A patch of exposed hydrocarbon bordered by charged and polar groups poses a double problem: a binder must cover the greasy surface while compensating any polar group it strips of water. Here that patch belongs to a DUF1508 domain-containing protein from Flavobacteriaceae, and the binder is a helical miniprotein of 77 residues.

Target: MTKPYYEIKKTITNEYYFNLKTSEGEIILYGEVFKSLEECKQQIIFIKQYAYDYDYYHSKLTKDNKHYFYLYLNEDTLLGKSNTYNTEEAKELGIASVMLYATVATIKNFSEEEE

Starting binder: QVELEEDEIIDILLRIQADVYREMPGYPSYDIFRAVERRLDREYERLGLTPENRRIWEQKKPLLLQVVAHLYGIDLQ

Folding the sequences together gives this model.
């Protein structure tokens, strides 16, 4: 059974990041990189608190006219960034996915590896 | 009787949105919104949801419709 989740991983430089994945395994929101697991988890808590509010989503275009969005609380507080999408409609589906999944998604910590 | 998990309800809502977007390219914006809304209501009735699943659906449906309305410039006063 596949449920939506925040996938926490560790970089080769021992920093932590997360991806929000749908029940089908698609990544719909990329987190920033954090020095500690605790900071990473705190960002996820923030996302769960604010993701329901469409006003925090800010659409952007790449130089190649692909669509994406940021989830910002304010100009100093970035919560996450999306994939790029070929159409505005696909990007808006992405926003709806984050809005609806963010609070129900569980945390899966994959940062604990052999080393 | 098996009830649906919250994520399964969300999956249904998002699938309906995606299906309408795929099936109605170039349609007037209000027609697309109405199609999403109508299909959501039809599926709500078809599924015979438990009271808990109805609560979740009713919580999530307005959020999804807000996104659809915003994309098409529709005011949901």
């Amino acid at each position: 059974m596949t449920k939506p989740y925040y996938e926490i991983k560790k970089t080769i430089t021992n920093e932590y990041y997360f991806n929000l994945k749908t029940s089908e395994g698609e990544i719909i929101l990329y987190g920033e990189v954090f020095k500690s697991l605790e900071e990473c988890k705190q960002q996820i808590i923030f996302i769960k608190q604010y993701a329901y509010d469409y006003d925090y989503y800010h659409s952007k275009l790449t130089k190649d006219n692909k669509h994406y969005f940021y989830l910002y609380l304010n100009e100093d507080t970035l919560l996450g960034k999306s994939n790029t999408y070929n159409t505005e409609e696909a990007k808006e589906l992405g926003i709806a996915s984050v809005m609806l999944y963010a609070t129900v998604a569980t945390i899966k910590n994959f940062s604990e590896e052999e080393e | 009787q098996v009830e649906l998990e919250e994520d399964e309800i969300i999956d249904i809502l998002l699938r309906i949105q995606a299906d309408v977007y795929r099936e109605m390219p170039g349609y007037p914006s209000y027609d697309i919104f109405r199609a999403v809304e109508r299909r959501l209501d039809r599926e709500y009735e078809r599924l015979g949801l438990t009271p808990e699943n109805r609560r979740i659906w009713e919580q999530k449906k307005p959020l999804l419709l807000q996104v659809v309305a915003h994309l098409y410039g529709i005011d949901l006063q």

All structures here are computer models, and all effects on binding are predicted from them rather than measured. Binder helices 1 and 3 face the target. Each round mutates the template, meaning the best binder so far, which is replaced only when a variant improves on it.

Round 1. In helix 3, Leu64 touches target Leu100, and His70 lies against target Tyr54 and hydrogen-bonds to it. What does p.Leu64Val/p.His70Arg do?

Prediction: The variant is predicted to bind more tightly and becomes the template. Val64 still touches Leu100, while Arg70 stays against Tyr54 and trades the hydrogen bond for a salt bridge with target Asp55. That charge pair may help, though neither mutation is tested alone.

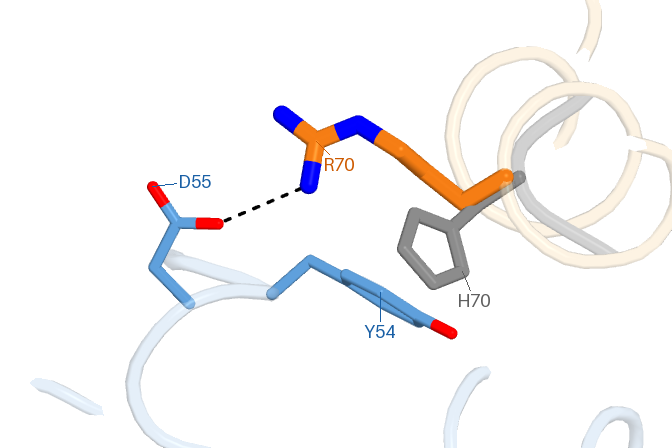
The p.His70Arg site, with the old side chain gray, the new one orange, and target Tyr54 and Asp55 blue. Throughout, dashed lines are the polar contacts of just the one model drawn; only those that persist from model to model count as bonds in the text.

Round 2. Ile10, in helix 1, rests against target Leu100, Tyr101 and Val104. What follows from p.Ile10Ala?

Prediction: Predicted binding is about the same, so the template stays. Ala10 keeps Leu100 and Tyr101 but loses Val104. New contacts, from binder Asp7 to target Lys3 and binder Leu63 to target Tyr52, may compensate.

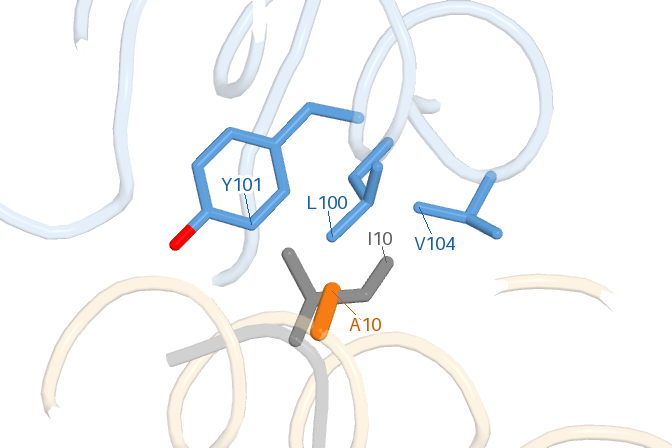
Binder p.Ile10Ala beside target Leu100, Tyr101 and Val104.

Round 3. Lys60, in helix 3, leans on target Leu100. How does p.Lys60Asn fare?

Prediction: It is predicted to destabilize the complex. Asn60 still meets Leu100, while binder Leu13 loses touch with that residue. Asparagine offers less hydrocarbon than lysine, but the contacts give no firm explanation.

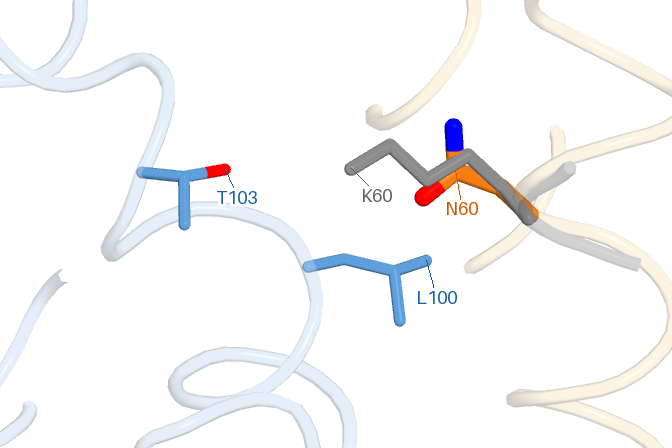
Binder p.Lys60Asn with target Leu100 and Thr103.

Round 4. Along helix 3, Leu63 covers target Met99 and Leu100, Arg70 engages target Tyr54 and Asp55, and Tyr72 grazes target Glu89. What comes of p.Leu63Ser/p.Arg70Tyr/p.Tyr72Phe?

Prediction: This design is predicted to bind far more weakly. Ser63 hardly reaches its partners, Tyr70 keeps Tyr54 without the salt bridge, and Phe72 has no lasting contact. Binder Leu13 also leaves Leu100. Lost nonpolar cover and lost charge pairing probably both contribute.

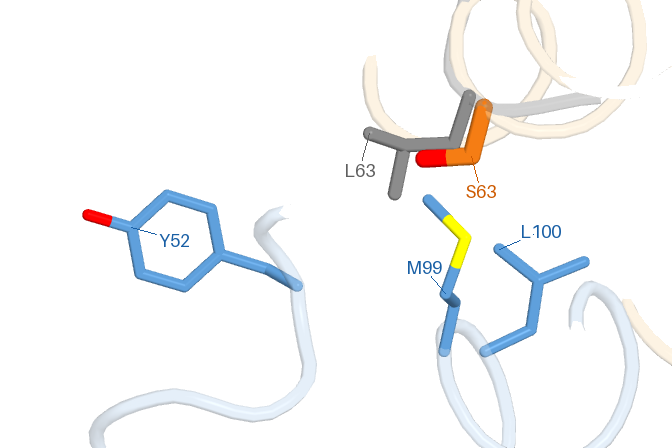
Binder p.Leu63Ser near target Tyr52, Met99 and Leu100.

Round 5. Ala18, in helix 1, touches target Leu93, while Arg70 pairs with target Asp55 beside Tyr54. What about p.Ala18Tyr/p.Arg70His?

Prediction: The pair is predicted to destabilize the complex greatly, and the binder cannot be placed reliably. Histidine is accommodated at position 70 in the starting design, so crowding by the bulky Tyr18 is a reasonable, unproven suspicion.

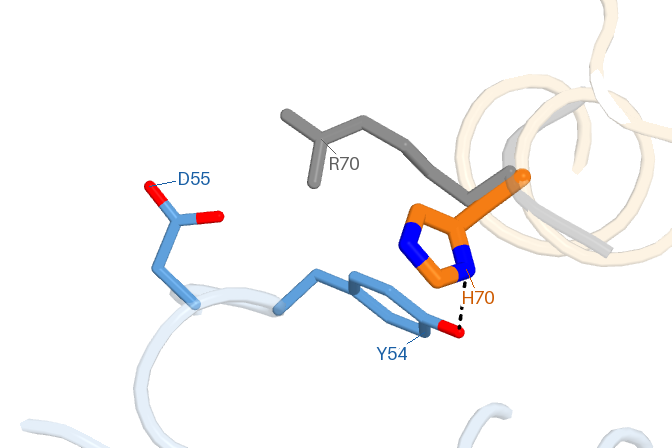
Binder p.Arg70His with target Tyr54 and Asp55.

Round 6. Leu71, in helix 3, sits among target Glu88, Glu89 and Glu92. How does p.Leu71Arg affect binding?

Prediction: The variant is predicted to bind more weakly, although Arg71 retains these neighbours and forms a salt bridge with Glu89, and binder Gln66 reaches target Tyr54. Perhaps the bridge does not repay the cost of dehydrating and immobilizing arginine, whereas leucine can simply lie on the glutamates' hydrocarbon stems.

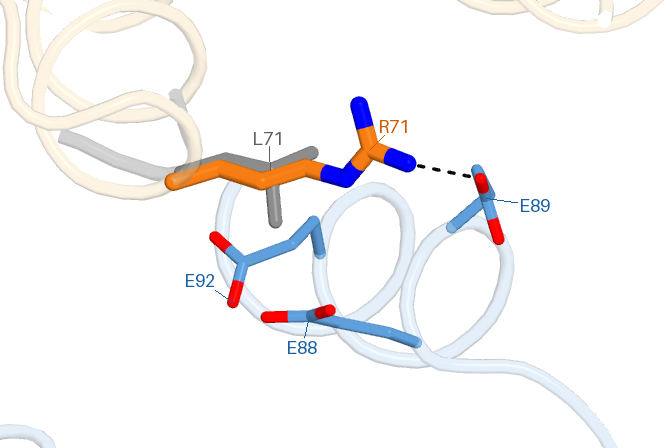
Binder p.Leu71Arg among target Glu88, Glu89 and Glu92.

Round 7. In helix 1, Leu13 meets target Leu100 and Tyr21 meets target Glu89, part of the glutamate cluster under binder Leu71. What does p.Leu13Met/p.Tyr21Asp/p.Leu71Asn bring?

Prediction: This binder is predicted to bind much more weakly, with no dependable arrangement on the target. Asp21 may be repelled by Glu89, and Asn71 sacrifices nonpolar surface, but the effects cannot be separated.

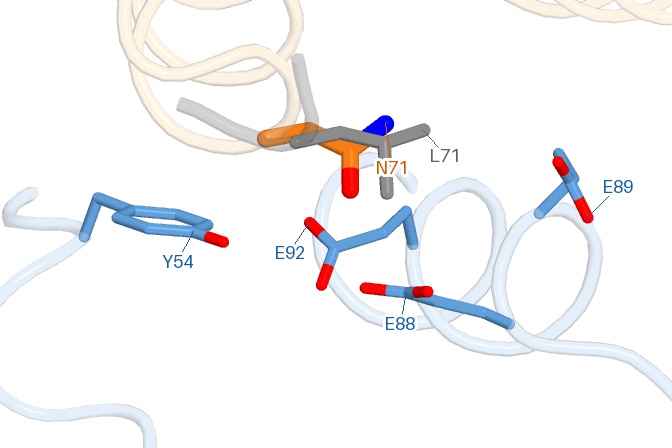
Binder p.Leu71Asn with target Tyr54, Glu88, Glu89 and Glu92.

Round 8. Leu14, in helix 1, nestles among target Ala96, Ser97, Leu100 and Tyr101, and Arg70 bridges to target Asp55. What happens with p.Leu14Met/p.Arg70Glu?

Prediction: Together they are predicted to destabilize the complex severely, leaving its geometry uncertain. Glu70 would face a like charge in Asp55, and flexible methionine may fit less snugly than branched leucine.

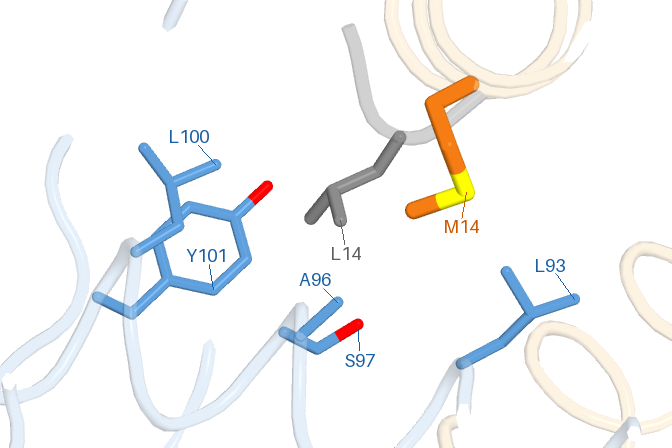
Binder p.Leu14Met amid target Leu93, Ala96, Ser97, Leu100 and Tyr101.

Round 9. Glu5, in a binder loop, forms a salt bridge with target Lys3. What is the effect of p.Glu5Leu?

Prediction: The mutant is predicted to bind more weakly. Leu5 finds no regular partner, and binder Leu13 slips off target Leu100. The charge pair appears useful even at the edge of the interface.

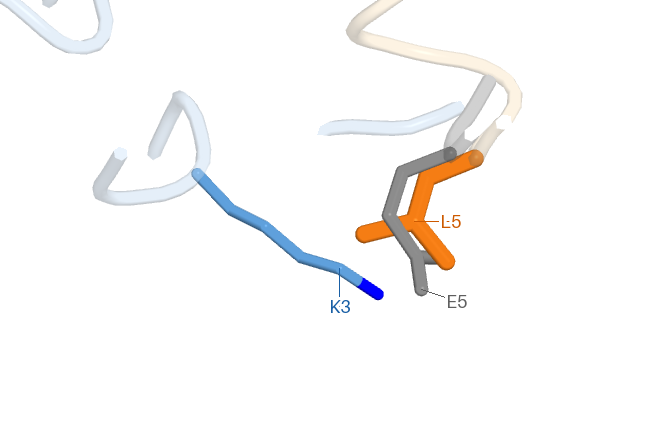
Binder p.Glu5Leu with target Lys3.

Round 10. Ile10 contacts target Leu100, Tyr101 and Val104, and Leu71 contacts the target's glutamate cluster. Where does p.Ile10Met/p.Leu71Thr lead?

Prediction: The design is predicted to bind far more weakly, and its position is unresolved. Since position 10 tolerates alanine, suspicion falls on the short, polar Thr71, although a longer Met10 could also fit poorly.

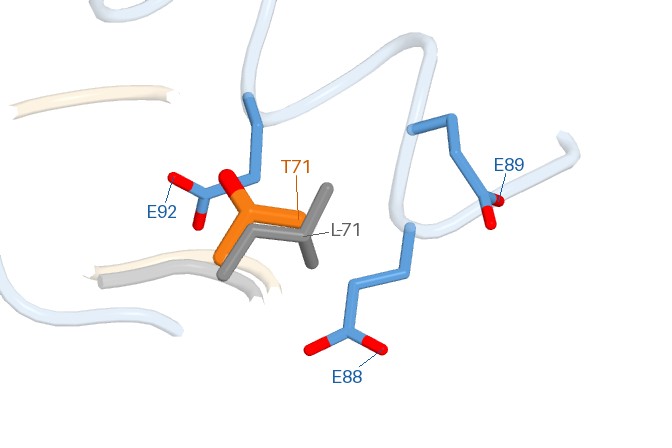
Binder p.Leu71Thr, overlaid on the template's pose, with target Glu88, Glu89 and Glu92.

Round 11. Glu5 pairs with target Lys3, and Glu6, in helix 1, touches target Val104. How does p.Glu5Val/p.Glu6Gln compare?

Prediction: These mutations are predicted to destabilize the complex strongly, and no trustworthy structure emerges. Both remove negative charge, which plausibly reduces attraction to Lys3, in keeping with round 9.

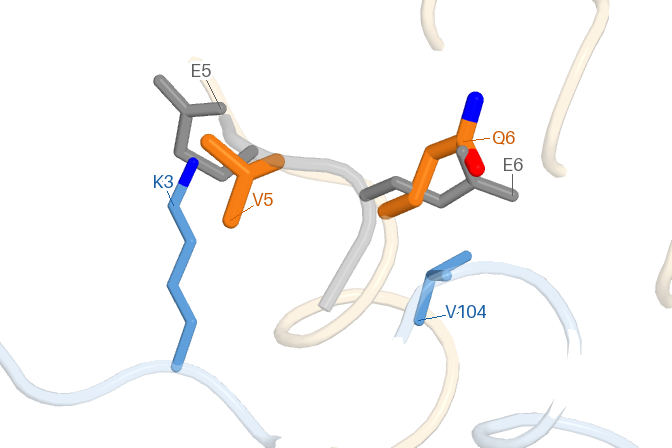
Binder p.Glu5Val/p.Glu6Gln, overlaid on the template's pose, with target Lys3 and Val104.

Round 12. Glu5 reaches target Lys3, Leu14 sits in the target's nonpolar centre, and Gln17, in helix 1, touches target Leu93. What results from p.Glu5Asp/p.Leu14Ser/p.Gln17Met?

Prediction: The variant is predicted to bind much more weakly, without a settled orientation. Putting small, polar serine at the central position 14 is the likeliest cause, though the other mutations may contribute.

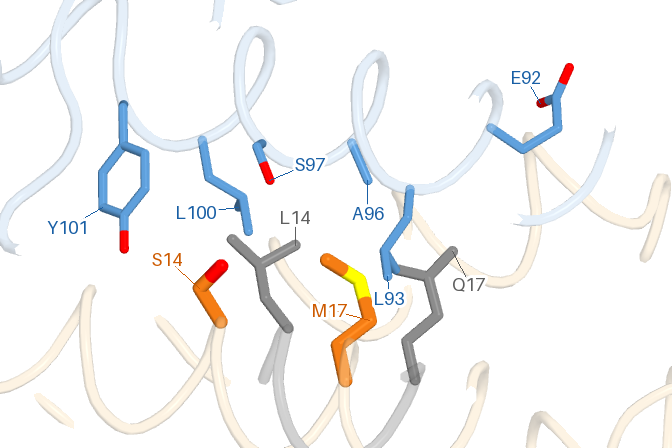
Binder p.Leu14Ser/p.Gln17Met facing target Leu93, Ala96, Ser97, Leu100 and Tyr101.

Round 13. Asp7, in helix 1, touches Pro4 in a target loop. What does p.Asp7Tyr do?

Prediction: It is predicted to stabilize the complex and enters the template. Tyr7 spreads across target Thr2, Lys3, Pro4 and Ser23, although binder Leu13 loses target Leu100. The broad ring probably covers loop surface that aspartate cannot reach.

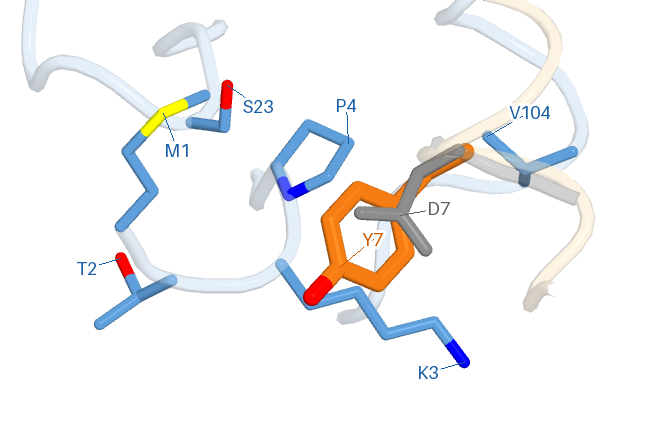
Binder p.Asp7Tyr beside target Thr2, Lys3, Pro4 and Ser23.

Round 14. Ile10 still meets target Leu100, Tyr101 and Val104, while Leu13 now lacks a consistent partner. What follows from p.Ile10Ala/p.Leu13Val?

Prediction: Little changes in predicted binding, and the template stands. Ala10 gives up Val104, Val13 reaches Leu100, and binder Asp11 settles against Tyr101. These shifts may cancel out.

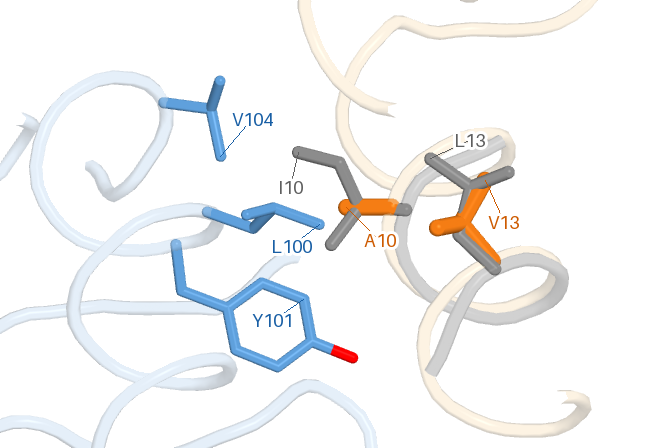
Binder p.Ile10Ala/p.Leu13Val with target Leu100, Tyr101 and Val104.

Round 15. Asp11, in helix 1, hydrogen-bonds to target Ser23 and Tyr101. In helix 3, Lys60 touches target Leu100 and Gln66 skims target Tyr54 and Met99. How does p.Asp11Thr/p.Lys60Asn/p.Gln66Tyr fare?

Prediction: It is predicted to bind more weakly. Yet Thr11 keeps the hydrogen bonds and joins binder Tyr7 in reaching target Met1, Asn60 retains Leu100, and Tyr66 lies against Tyr54. The contacts do not explain the loss, though neutral threonine may accept hydrogen bonds less well than aspartate.

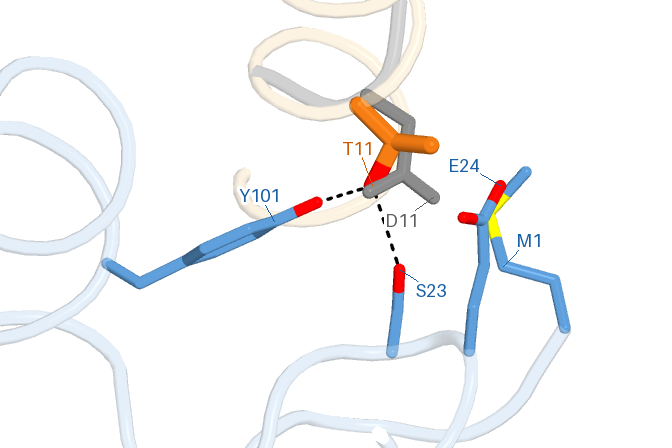
Binder p.Asp11Thr with target Met1, Ser23, Glu24 and Tyr101.

Round 16. Glu6 touches target Val104, Asp11 hydrogen-bonds to target Ser23 and Tyr101, and Val67, in helix 3, fits among target Tyr54, Glu92, Ala96 and Met99. What about p.Glu6Ile/p.Asp11Leu/p.Val67Glu?

Prediction: The set is predicted to destabilize the complex greatly, and the modelled placement is unreliable. Leucine's side chain cannot hydrogen-bond, and Glu67 would bring charge into a largely nonpolar niche beside Glu92. Either could be costly.

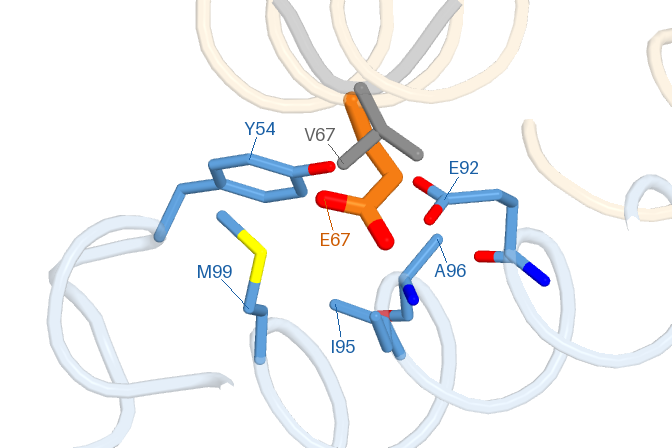
Binder p.Val67Glu, overlaid on the template's pose, with target Tyr54, Glu92, Ala96 and Met99.

Round 17. With Tyr7 in the template and Ile10 against target Leu100, Tyr101 and Val104, what does p.Ile10Ala do alone?

Prediction: The variant is predicted to bind about as tightly and is not adopted. The Val104 contact disappears, but binder Leu13 regains Leu100 and binder Lys60 hydrogen-bonds to that residue's backbone. Isoleucine's extra bulk again seems dispensable.

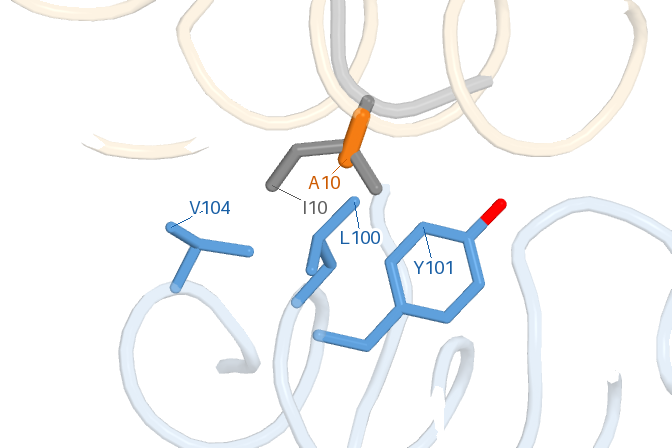
Binder p.Ile10Ala near target Leu100, Tyr101 and Val104.

Round 18. Tyr7 covers the target loops around Pro4, Ile10 meets the target patch around Leu100, and Tyr21 touches target Glu89. What comes of p.Tyr7Ala/p.Ile10Arg/p.Tyr21Arg?

Prediction: This design is predicted to bind far more weakly, with no clear docking position. Removing the ring at position 7 and placing a charge against nonpolar surface at position 10 are both plausible causes; the part played by Arg21 is unknown.

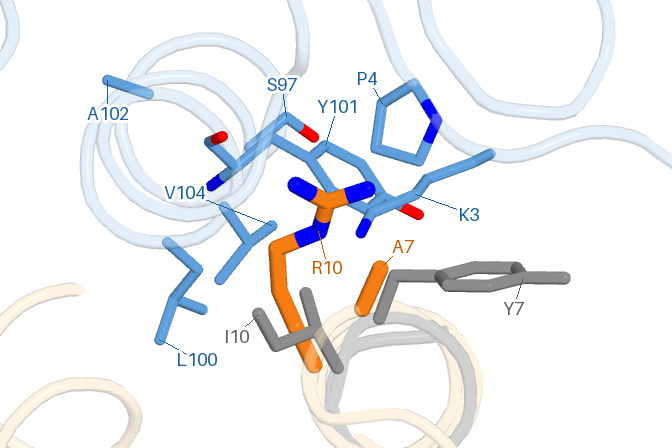
Binder p.Tyr7Ala/p.Ile10Arg, overlaid on the template's pose, with target Lys3, Pro4, Leu100, Tyr101 and Val104.

Round 19. Glu6 touches target Val104, Gln17 target Leu93, and Lys60 target Leu100. What happens with p.Glu6Ala/p.Gln17Met/p.Lys60Asn?

Prediction: The combination is predicted to stabilize the complex and becomes the template. Ala6 only brushes Val104, Asn60 keeps Leu100, and Met17 spans Leu93 and target Ala96. Methionine's added nonpolar cover is a plausible reason, especially as Asn60 alone is unfavorable in round 3, but no variant separates it from the effect of Ala6.

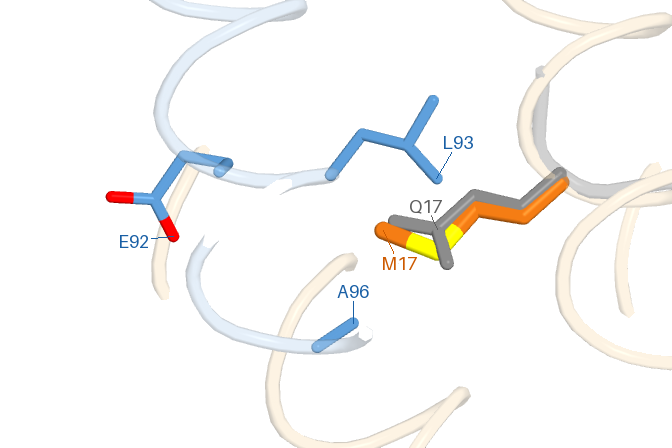
Binder p.Gln17Met with target Glu92, Leu93 and Ala96.

This template is the best design overall and is predicted to bind far more tightly than the starting binder. It carries p.Glu6Ala/p.Asp7Tyr/p.Gln17Met/p.Lys60Asn/p.Leu64Val/p.His70Arg, and its interface is modelled with confidence.

Final binder: QVELEAYEIIDILLRIMADVYREMPGYPSYDIFRAVERRLDREYERLGLTPENRRIWEQNKPLVLQVVARLYGIDLQ

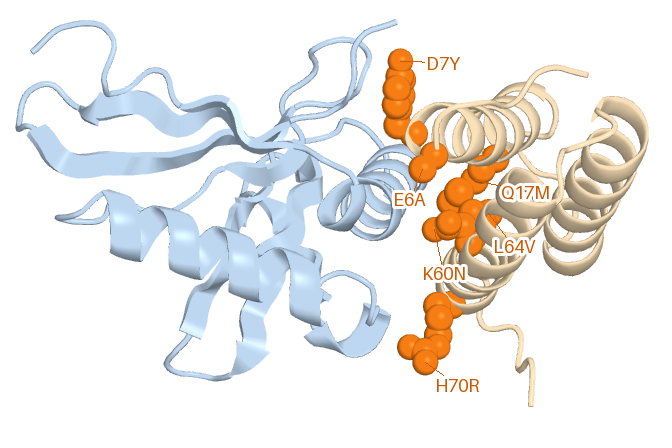
The whole final complex, with the target pale blue, the binder pale orange, and side chains that differ from the start as orange spheres.

For this target, the predictions favor nonpolar cover over Leu93, Ala96, Met99 and Leu100, supplied by binder Leu14, Met17, Leu63 and Val67, with a small Ala18 alongside. Most of that evidence comes from combined mutations. Single mutations support an aromatic Tyr7 against the target's loops, glutamate over leucine at binder position 5 (although its salt bridge is absent from the final model), and leucine over arginine at position 71 despite the acidic surroundings. Binder position 10 accepts either isoleucine or alanine.

Around that core, the models favor matched polar partners: binder Asp11 with target Ser23 and Tyr101, and binder Arg70 with target Asp55. Binder Arg15 also pairs with target Glu24, though no round tests it. The predictions argue against small polar residues at binder positions 14, 63 and 71, charges at 10 and 67, and acids at 21 and 70, where they would face the target's own negative charges.